# A nanobody on the helix and strand of a DUF3461 protein

The surface covered in this study belongs to a DUF3461 family protein from Oceanisphaera. It combines a short N-terminal helix, neighbouring loops and a beta strand whose backbone is available for hydrogen bonding. Methionine and phenylalanine side chains form a hydrophobic patch between helix and strand.

Target sequence: MSDFPTLIAMGIENTRAIARFKVCHTSTEDQLKIYFHPAQDGCQPASLKFGFSHQDDKTVLGQALSELHLLLGEEPSTTDAKLAIAENLTNLEQVMHAKMEEIRQRLASL

Starting nanobody: QVQLVESGGGLVQAGGSLRLSCAASGSITSYDNMGWYRQAPGKQREVVATSFRGGARGYADSVKGRFTISRDNDKNTVDLQMNNLKPEDTADYYCRAAVIDRYRRVTAYWGQGTQVTVSS

The two are predicted to dock like this:
Amino acid sequence: MSDFPTLIAMGIENTRAIARFKVCHTSTEDQLKIYFHPAQDGCQPASLKFGFSHQDDKTVLGQALSELHLLLGEEPSTTDAKLAIAENLTNLEQVMHAKMEEIRQRLASL
Amino acid sequence: QVQLVESGGGLVQAGGSLRLSCAASGSITSYDNMGWYRQAPGKQREVVATSFRGGARGYADSVKGRFTISRDNDKNTVDLQMNNLKPEDTADYYCRAAVIDRYRRVTAYWGQGTQVTVSS
């Protein structure tokens, strides 16, 4: 299990470069903006901004928030916390299910 | 064996437009994220734009409002429409596709790159 799989999949190869983030809730979408520390001599963008339509599946947003709060040790708003906790529970259930399936298959092959 | 093939790069005058395209082929038929990165000479590779399977799209601050990412999940393609190009957009552009497995591990695949040069 990667420490921050959603952030890495989102394109953030170096999660230690993340300085802070914020969530804005607009009438048409939720926006997640991630800010970075200045890169060495490289061109790291100052920020990445993700838009999540209110009609879209919020799974990725919840997973990203769970990872960001863990990475930065920050307490989220109540809305952000509910999303992050729900997705963290979903991730745990998925990993547990995969491990249990593996064990059942090993038992059945005996 | 996954292969990502970029196309659409070239030379363009400042203020012009280009459209980059990336097609994924191979054993993987669905990706959690597909996106575009760039690397200018002497600099580290940086994220430009990404698109998640669920529709969410992310953009670097330097390209917001000028670049638009689009994705076709049936064809496993991701395109980057680049408008109002600036000389600082000159770089090698790379396609990236990523999969999160059932154990929450990430595997990323990269293309070989396509050069974009924006003349002043």

All structures and binding effects here are model predictions, and experiments might show something different. Numbering is sequential along each chain rather than by an antibody scheme, and residues are the binder's unless assigned to the target.

At the start, R57 and Y59 of CDR2 pair backbone to backbone with target G51 and K49, and framework D61 hydrogen-bonds to the backbone of target A46 and S47. All three CDRs meet the helix. Each step edits the running best and is compared with it.

## The loops around the helix

Step 1. Swapping in R104G is predicted to leave the nanobody a far weaker binder. In CDR3, R104 hydrogen-bonds to target S2 and T6 and rests against target P5 and N91. Glycine only grazes target S2 and P5, while R102 and Y103 lose their packing against target A98. In this background, the arginine appears to steady the loop.

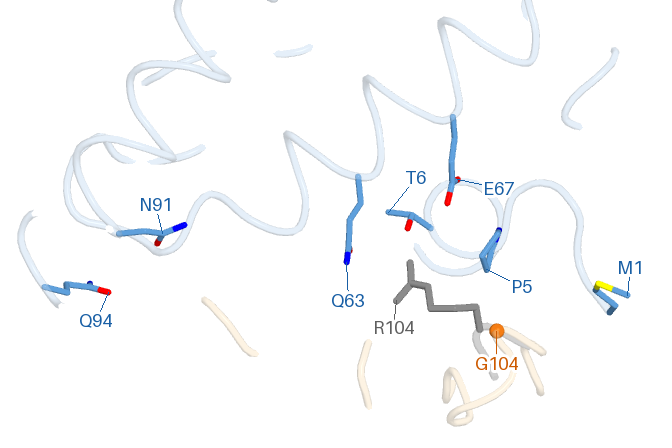
R104G near target P5, T6 and N91, with the old side chain gray, the new residue orange and target residues blue. Throughout, dashed lines are the polar contacts of just the one model drawn; some don't hold up in repeat predictions, and the text doesn't count them.

Step 2. Variant G54S brings a predicted gain in affinity and becomes the running best. The CDR2 glycine lies at the fringe of target D56, and serine also brushes target D57 and V60. Such light contacts hardly explain the gain. It may be indirect, since N33 acquires a hydrogen bond to the backbone of target A9.

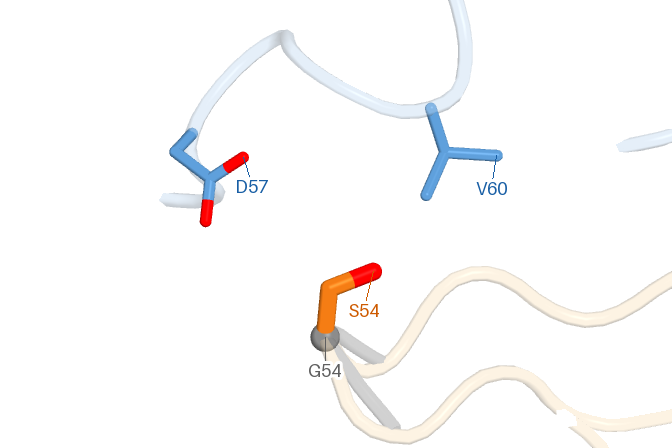
G54S beside target D57 and V60.

Step 3. If the binder is given N33Q, it is expected to bind far worse. The longer amide in CDR1 still lies against target A9 but loses the backbone hydrogen bond, and D61 lets go of target A46. An extra methylene seems to fit poorly among the present neighbours, despite a new salt bridge from R45 to target E13.

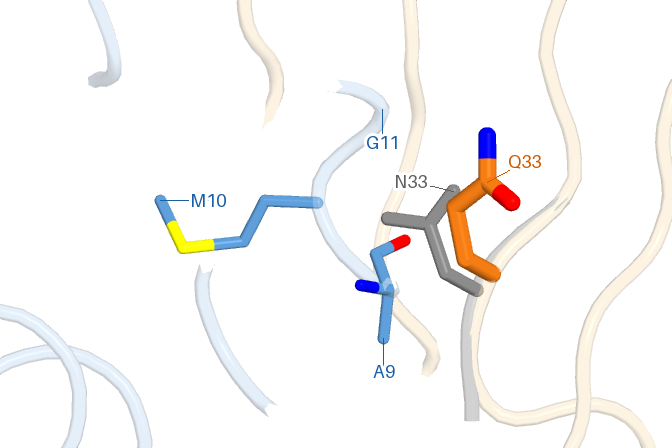
N33Q beside target A9, M10 and G11.

Step 4. Given N33Q+A56G+R104G, the variant is expected to fall far short of the running best. Position 33 again loses its hydrogen bond to target A9, position 104 its bonds to target S2 and T6, and position 56 in CDR2 its packing against target F52. The result is consistent with the separate losses for N33Q and R104G.

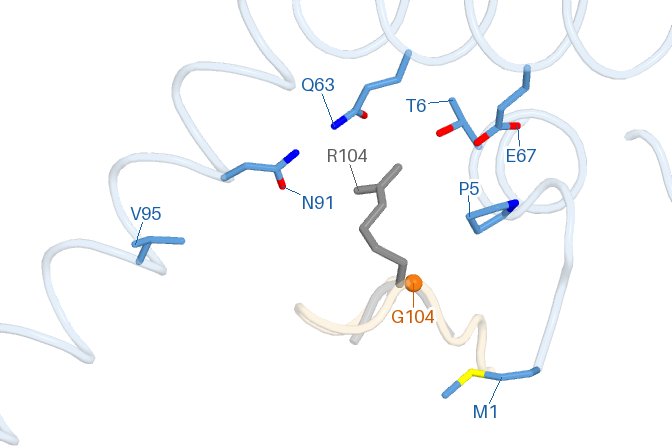
R104G with target M1, P5, T6 and V95.

Step 5. Swapping in G55L+A56N+Y103L yields a much weaker binder in the model. In CDR2, L55 meets target S53 and N56 hydrogen-bonds to the backbone of target G51. In CDR3, leucine gives up the tyrosine's hydrogen bond to target E102 and its packing against target A98 and K99. D61 also loses backbone contacts, and no single edit can be blamed.

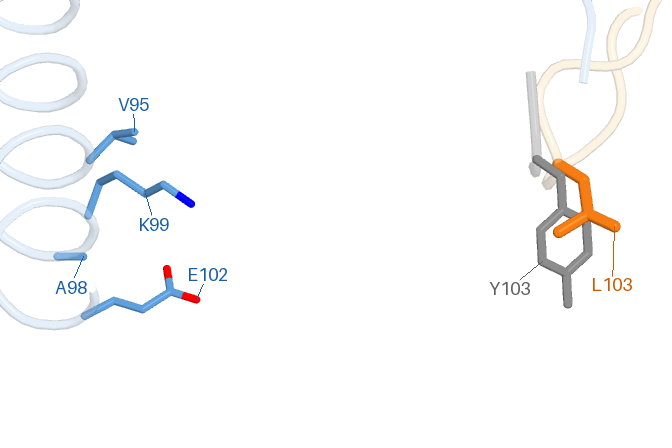
Y103L with target A98, K99 and E102.

Step 6. Variant R96N+R102Y+R105N shows a large predicted loss of affinity. R96 hydrogen-bonds to the backbone of target I8 and A9 and pairs with target E13, whereas the short, neutral asparagine makes no lasting contact. The other CDR3 edits give up packing against target A98 and M1, so each could contribute.

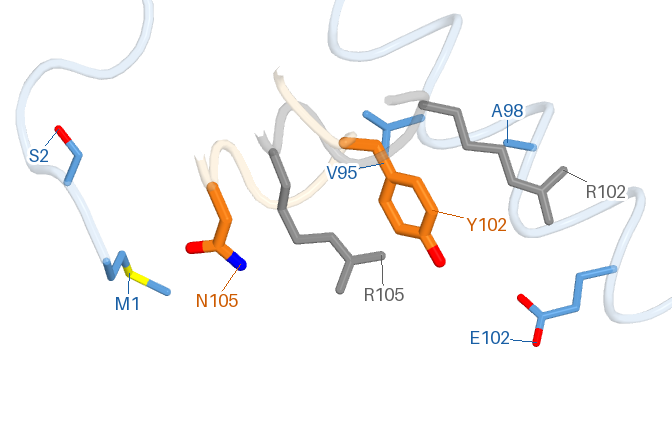
R102Y+R105N near target M1, V95 and A98.

Step 7. If the binder is given N33L+G58L+R104L, it is predicted to bind far worse. The model cannot place this variant reliably, so its contacts are unknown. Leucine removes polar side chains at 33 and 104, and at 58 it may crowd the pairing of CDR2 with the target strand.

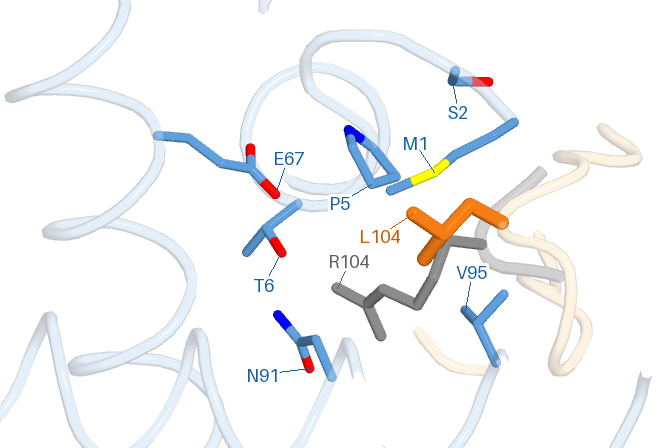
R104L, laid onto the earlier design's pose, near target S2, P5 and T6.

## The hydrophobic patch

Step 8. Given T50W+R96N+Y103L, the variant is expected to trail the running best by a wide margin. In CDR2, tryptophan covers target M10, F50 and F52 but sacrifices the threonine's hydrogen bond to the backbone of target M10. The polar contacts of R96 and Y103 also disappear. Added hydrophobic contact apparently fails to offset the combined losses.

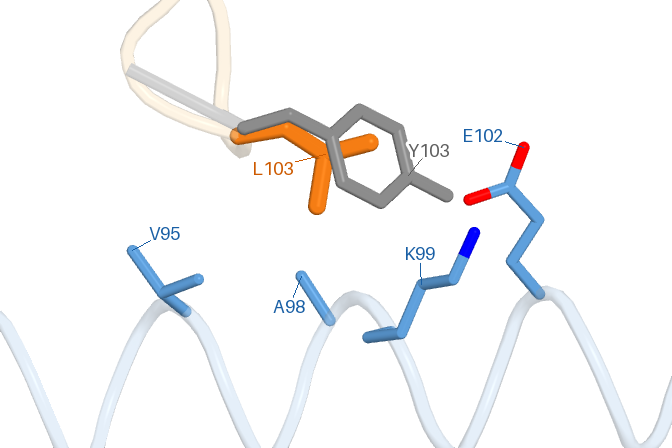
Y103L beside target V95, A98, K99 and E102.

Step 9. Swapping in N33L alone is predicted to weaken binding greatly. Leucine touches target A9 and M10, but its side chain cannot hydrogen-bond to their backbone. The binder's F52 also exchanges contact with target A9 for target F50, suggesting that positions 33 and 52 influence each other.

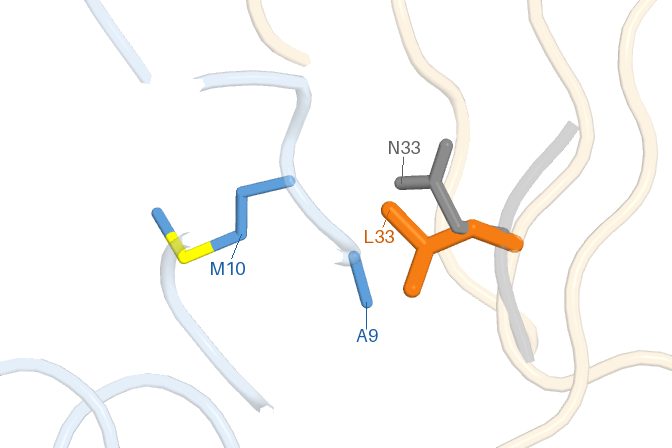
N33L beside target A9 and M10.

Step 10. Variant F52L gives about the same predicted affinity and is not kept. The CDR2 phenylalanine lies against target A9, M10 and V60, while leucine contacts target M10, F50, F52 and V60. One hydrophobic fit appears to replace another, and N33 now also reaches target M10.

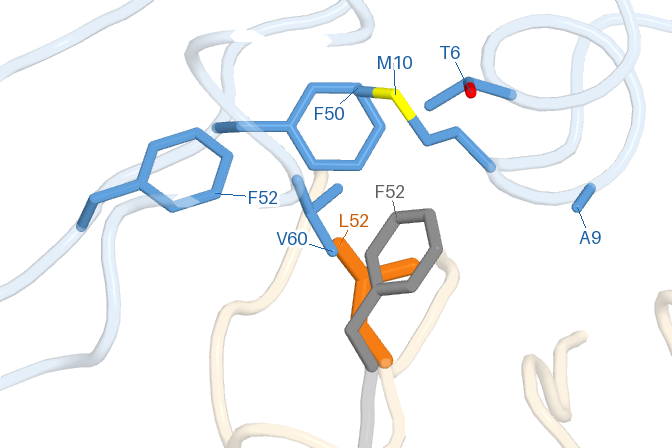
Binder edit F52L among target A9, M10, F50, F52 and V60.

Step 11. If the binder is given N33Q+F52L+R104G, it is predicted to bind better, and this variant becomes the running best. Q33 spreads over target A9, M10 and G11, and L52 settles against target M10 and F50. T50 gains contact with target F50, and Y37 and R45 engage target E13, although CDR3 loses contacts.

Individually, two of these edits are strongly unfavorable and the third is neutral, so the gain belongs to the combination. One plausible reading is that the smaller residue at 52 makes room for glutamine at 33.

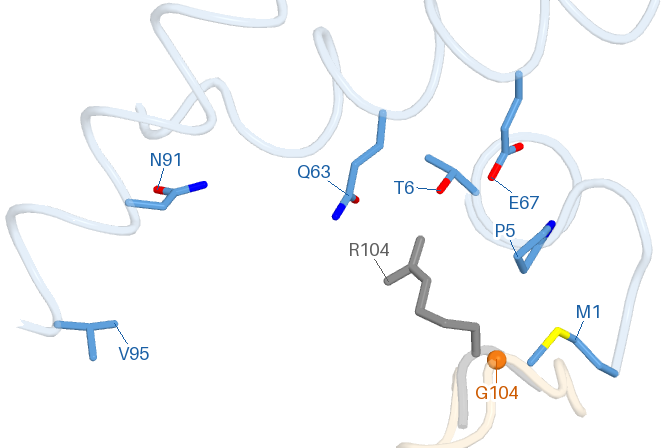
R104G near target M1, P5, T6 and V95.

## The strand edge and the CDR3 rim

Step 12. Given A56G, the variant is expected to roughly equal the running best, which keeps its alanine. Removing the methyl group leaves only glancing contact with target G51, F52 and D56. Its packing against target F52 therefore seems to contribute little.

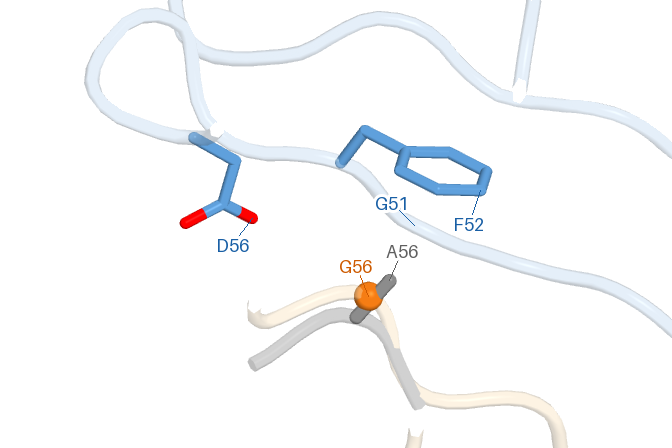
A56G beside target G51, F52 and D56.

Step 13. Swapping in A56G+T107S+A108I leaves an about equally good binder in the model, and the edits are not retained. Glycine behaves as before. In CDR3, neither residue at 107 holds a target contact and I108 merely skims target I8, which suggests that both positions are peripheral.

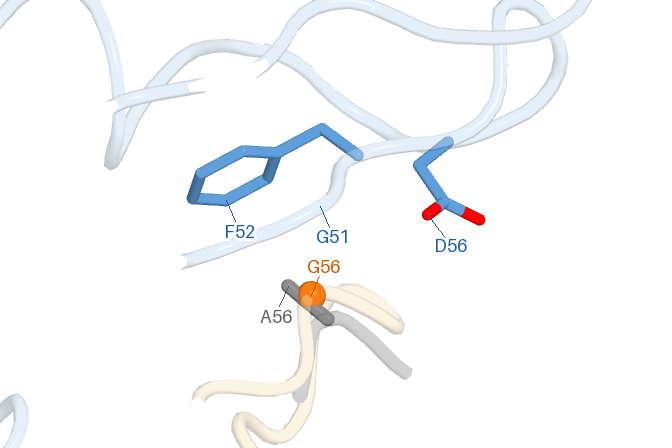
A56G with target G51, F52 and D56.

Step 14. Variant Y103S shows predicted parity and is not carried forward. In the running best, Y103 no longer has a stable target contact, and serine only brushes target M1. There is apparently little left for this position to lose.

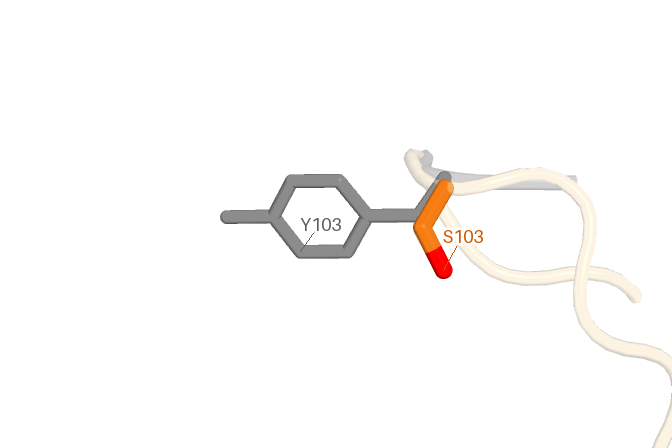
Y103S, with no target residue close enough to be drawn.

## Between helix and strand

Step 15. If the binder is given T50Y, it is expected to bind far worse. Threonine hydrogen-bonds to the backbone of target M10 and sits against target F50, while the tyrosine variant has no dependable modelled placement. Together with the tryptophan variant of step 8, this suggests a site suited to a small polar residue.

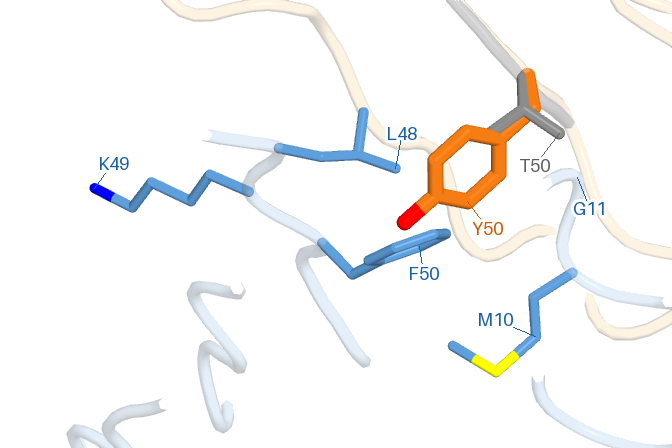
T50Y, laid onto the earlier design's pose, near target M10, G11, L48 and F50.

Step 16. Given Q33D+S54G+Y103G, the variant is expected to fall short of the running best. Aspartate keeps contact with target A9 and M10 but loses target G11, and its charge may sit poorly near backbone carbonyls. S54G reverses an earlier gain with little change in its own contacts, and position 103 stays clear of the target. Their shares of the loss cannot be separated.

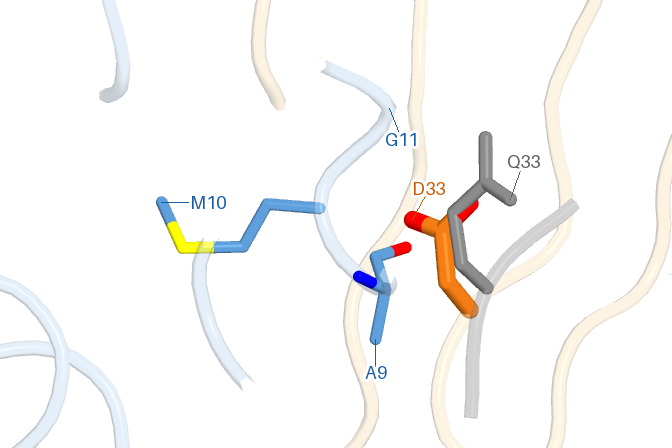
Q33D beside target A9, M10 and G11.

Step 17. Swapping in A56Y is predicted to leave a far weaker binder. Alanine fits against target F52, but the variant cannot be placed with confidence. Since glycine is tolerated here, excess bulk beside the paired strands is a likely cause.

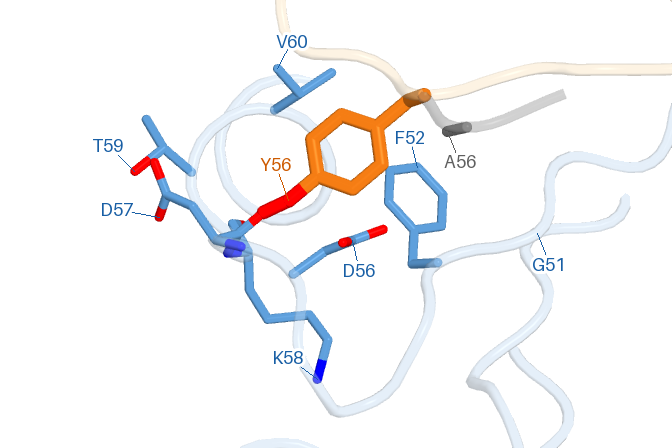
A56Y, laid onto the earlier design's pose, near target G51, F52, D56 and V60.

Step 18. Variant A56G+Y103S+A108I has roughly unchanged predicted affinity, and the running best stands. Position 56 gives up its packing against target F52, S103 and I108 lightly touch target M1 and I8 respectively, and Q33 loses target G11. Edits tolerated earlier are also tolerated together.

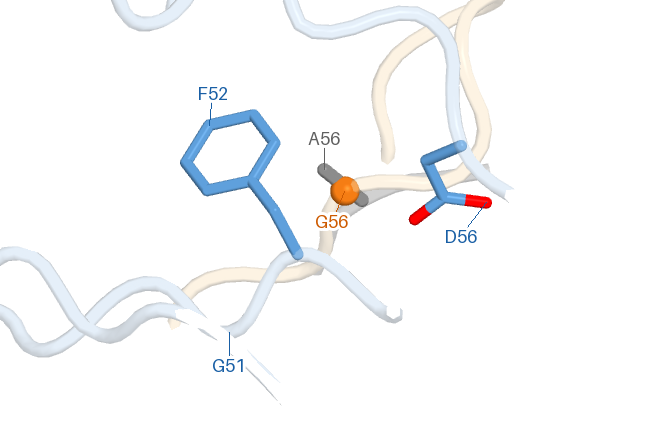
A56G near target G51, F52 and D56.

## The whole interface

The best design overall comes from step 11 and carries N33Q+F52L+G54S+R104G. It is predicted to bind better than the starting nanobody, and its interface is modelled with confidence.

Final sequence: QVQLVESGGGLVQAGGSLRLSCAASGSITSYDQMGWYRQAPGKQREVVATSLRSGARGYADSVKGRFTISRDNDKNTVDLQMNNLKPEDTADYYCRAAVIDRYGRVTAYWGQGTQVTVSS

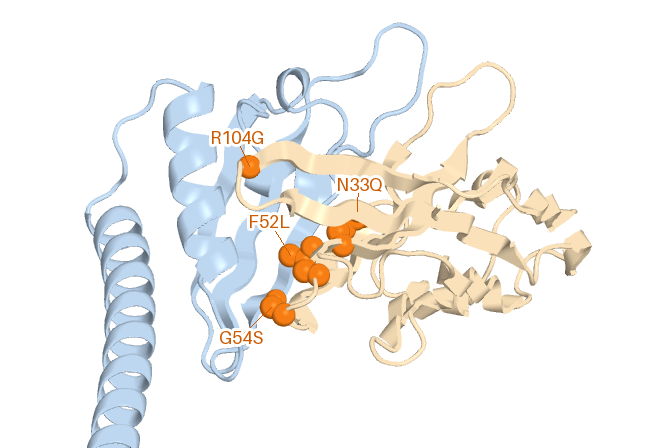
The final complex, with the target pale blue, the binder pale orange and side chains that differ from the start as orange spheres.

The predictions favor a binder that satisfies this target's exposed backbone. R57, Y59 and D61 follow the strand, while Y37, T50 and R96 hydrogen-bond to target G11, M10 and I8 respectively. Hydrophobic I100 and V106 cover the helix. R45 pairs with target E13, though that salt bridge also appears in much weaker predicted binders.

Around target M10, the favored side chains are a small polar threonine at 50, a hydrophobic residue at 52 and a neutral amide at 33, with glutamine favored only alongside L52 and G104. Serine is preferred to glycine at 54, and alanine or glycine suits 56. Positions 103, 107 and 108 tolerate modest redesign in the final background.

The predictions argue against large aromatic residues at 50 or 56, leucine at 33, and either N33Q or R104G alone. Replacing R96 also looks risky, although it is tested only alongside other edits. Positions 33, 52 and 104 are best chosen together, because their separate predicted effects do not add up to their joint one.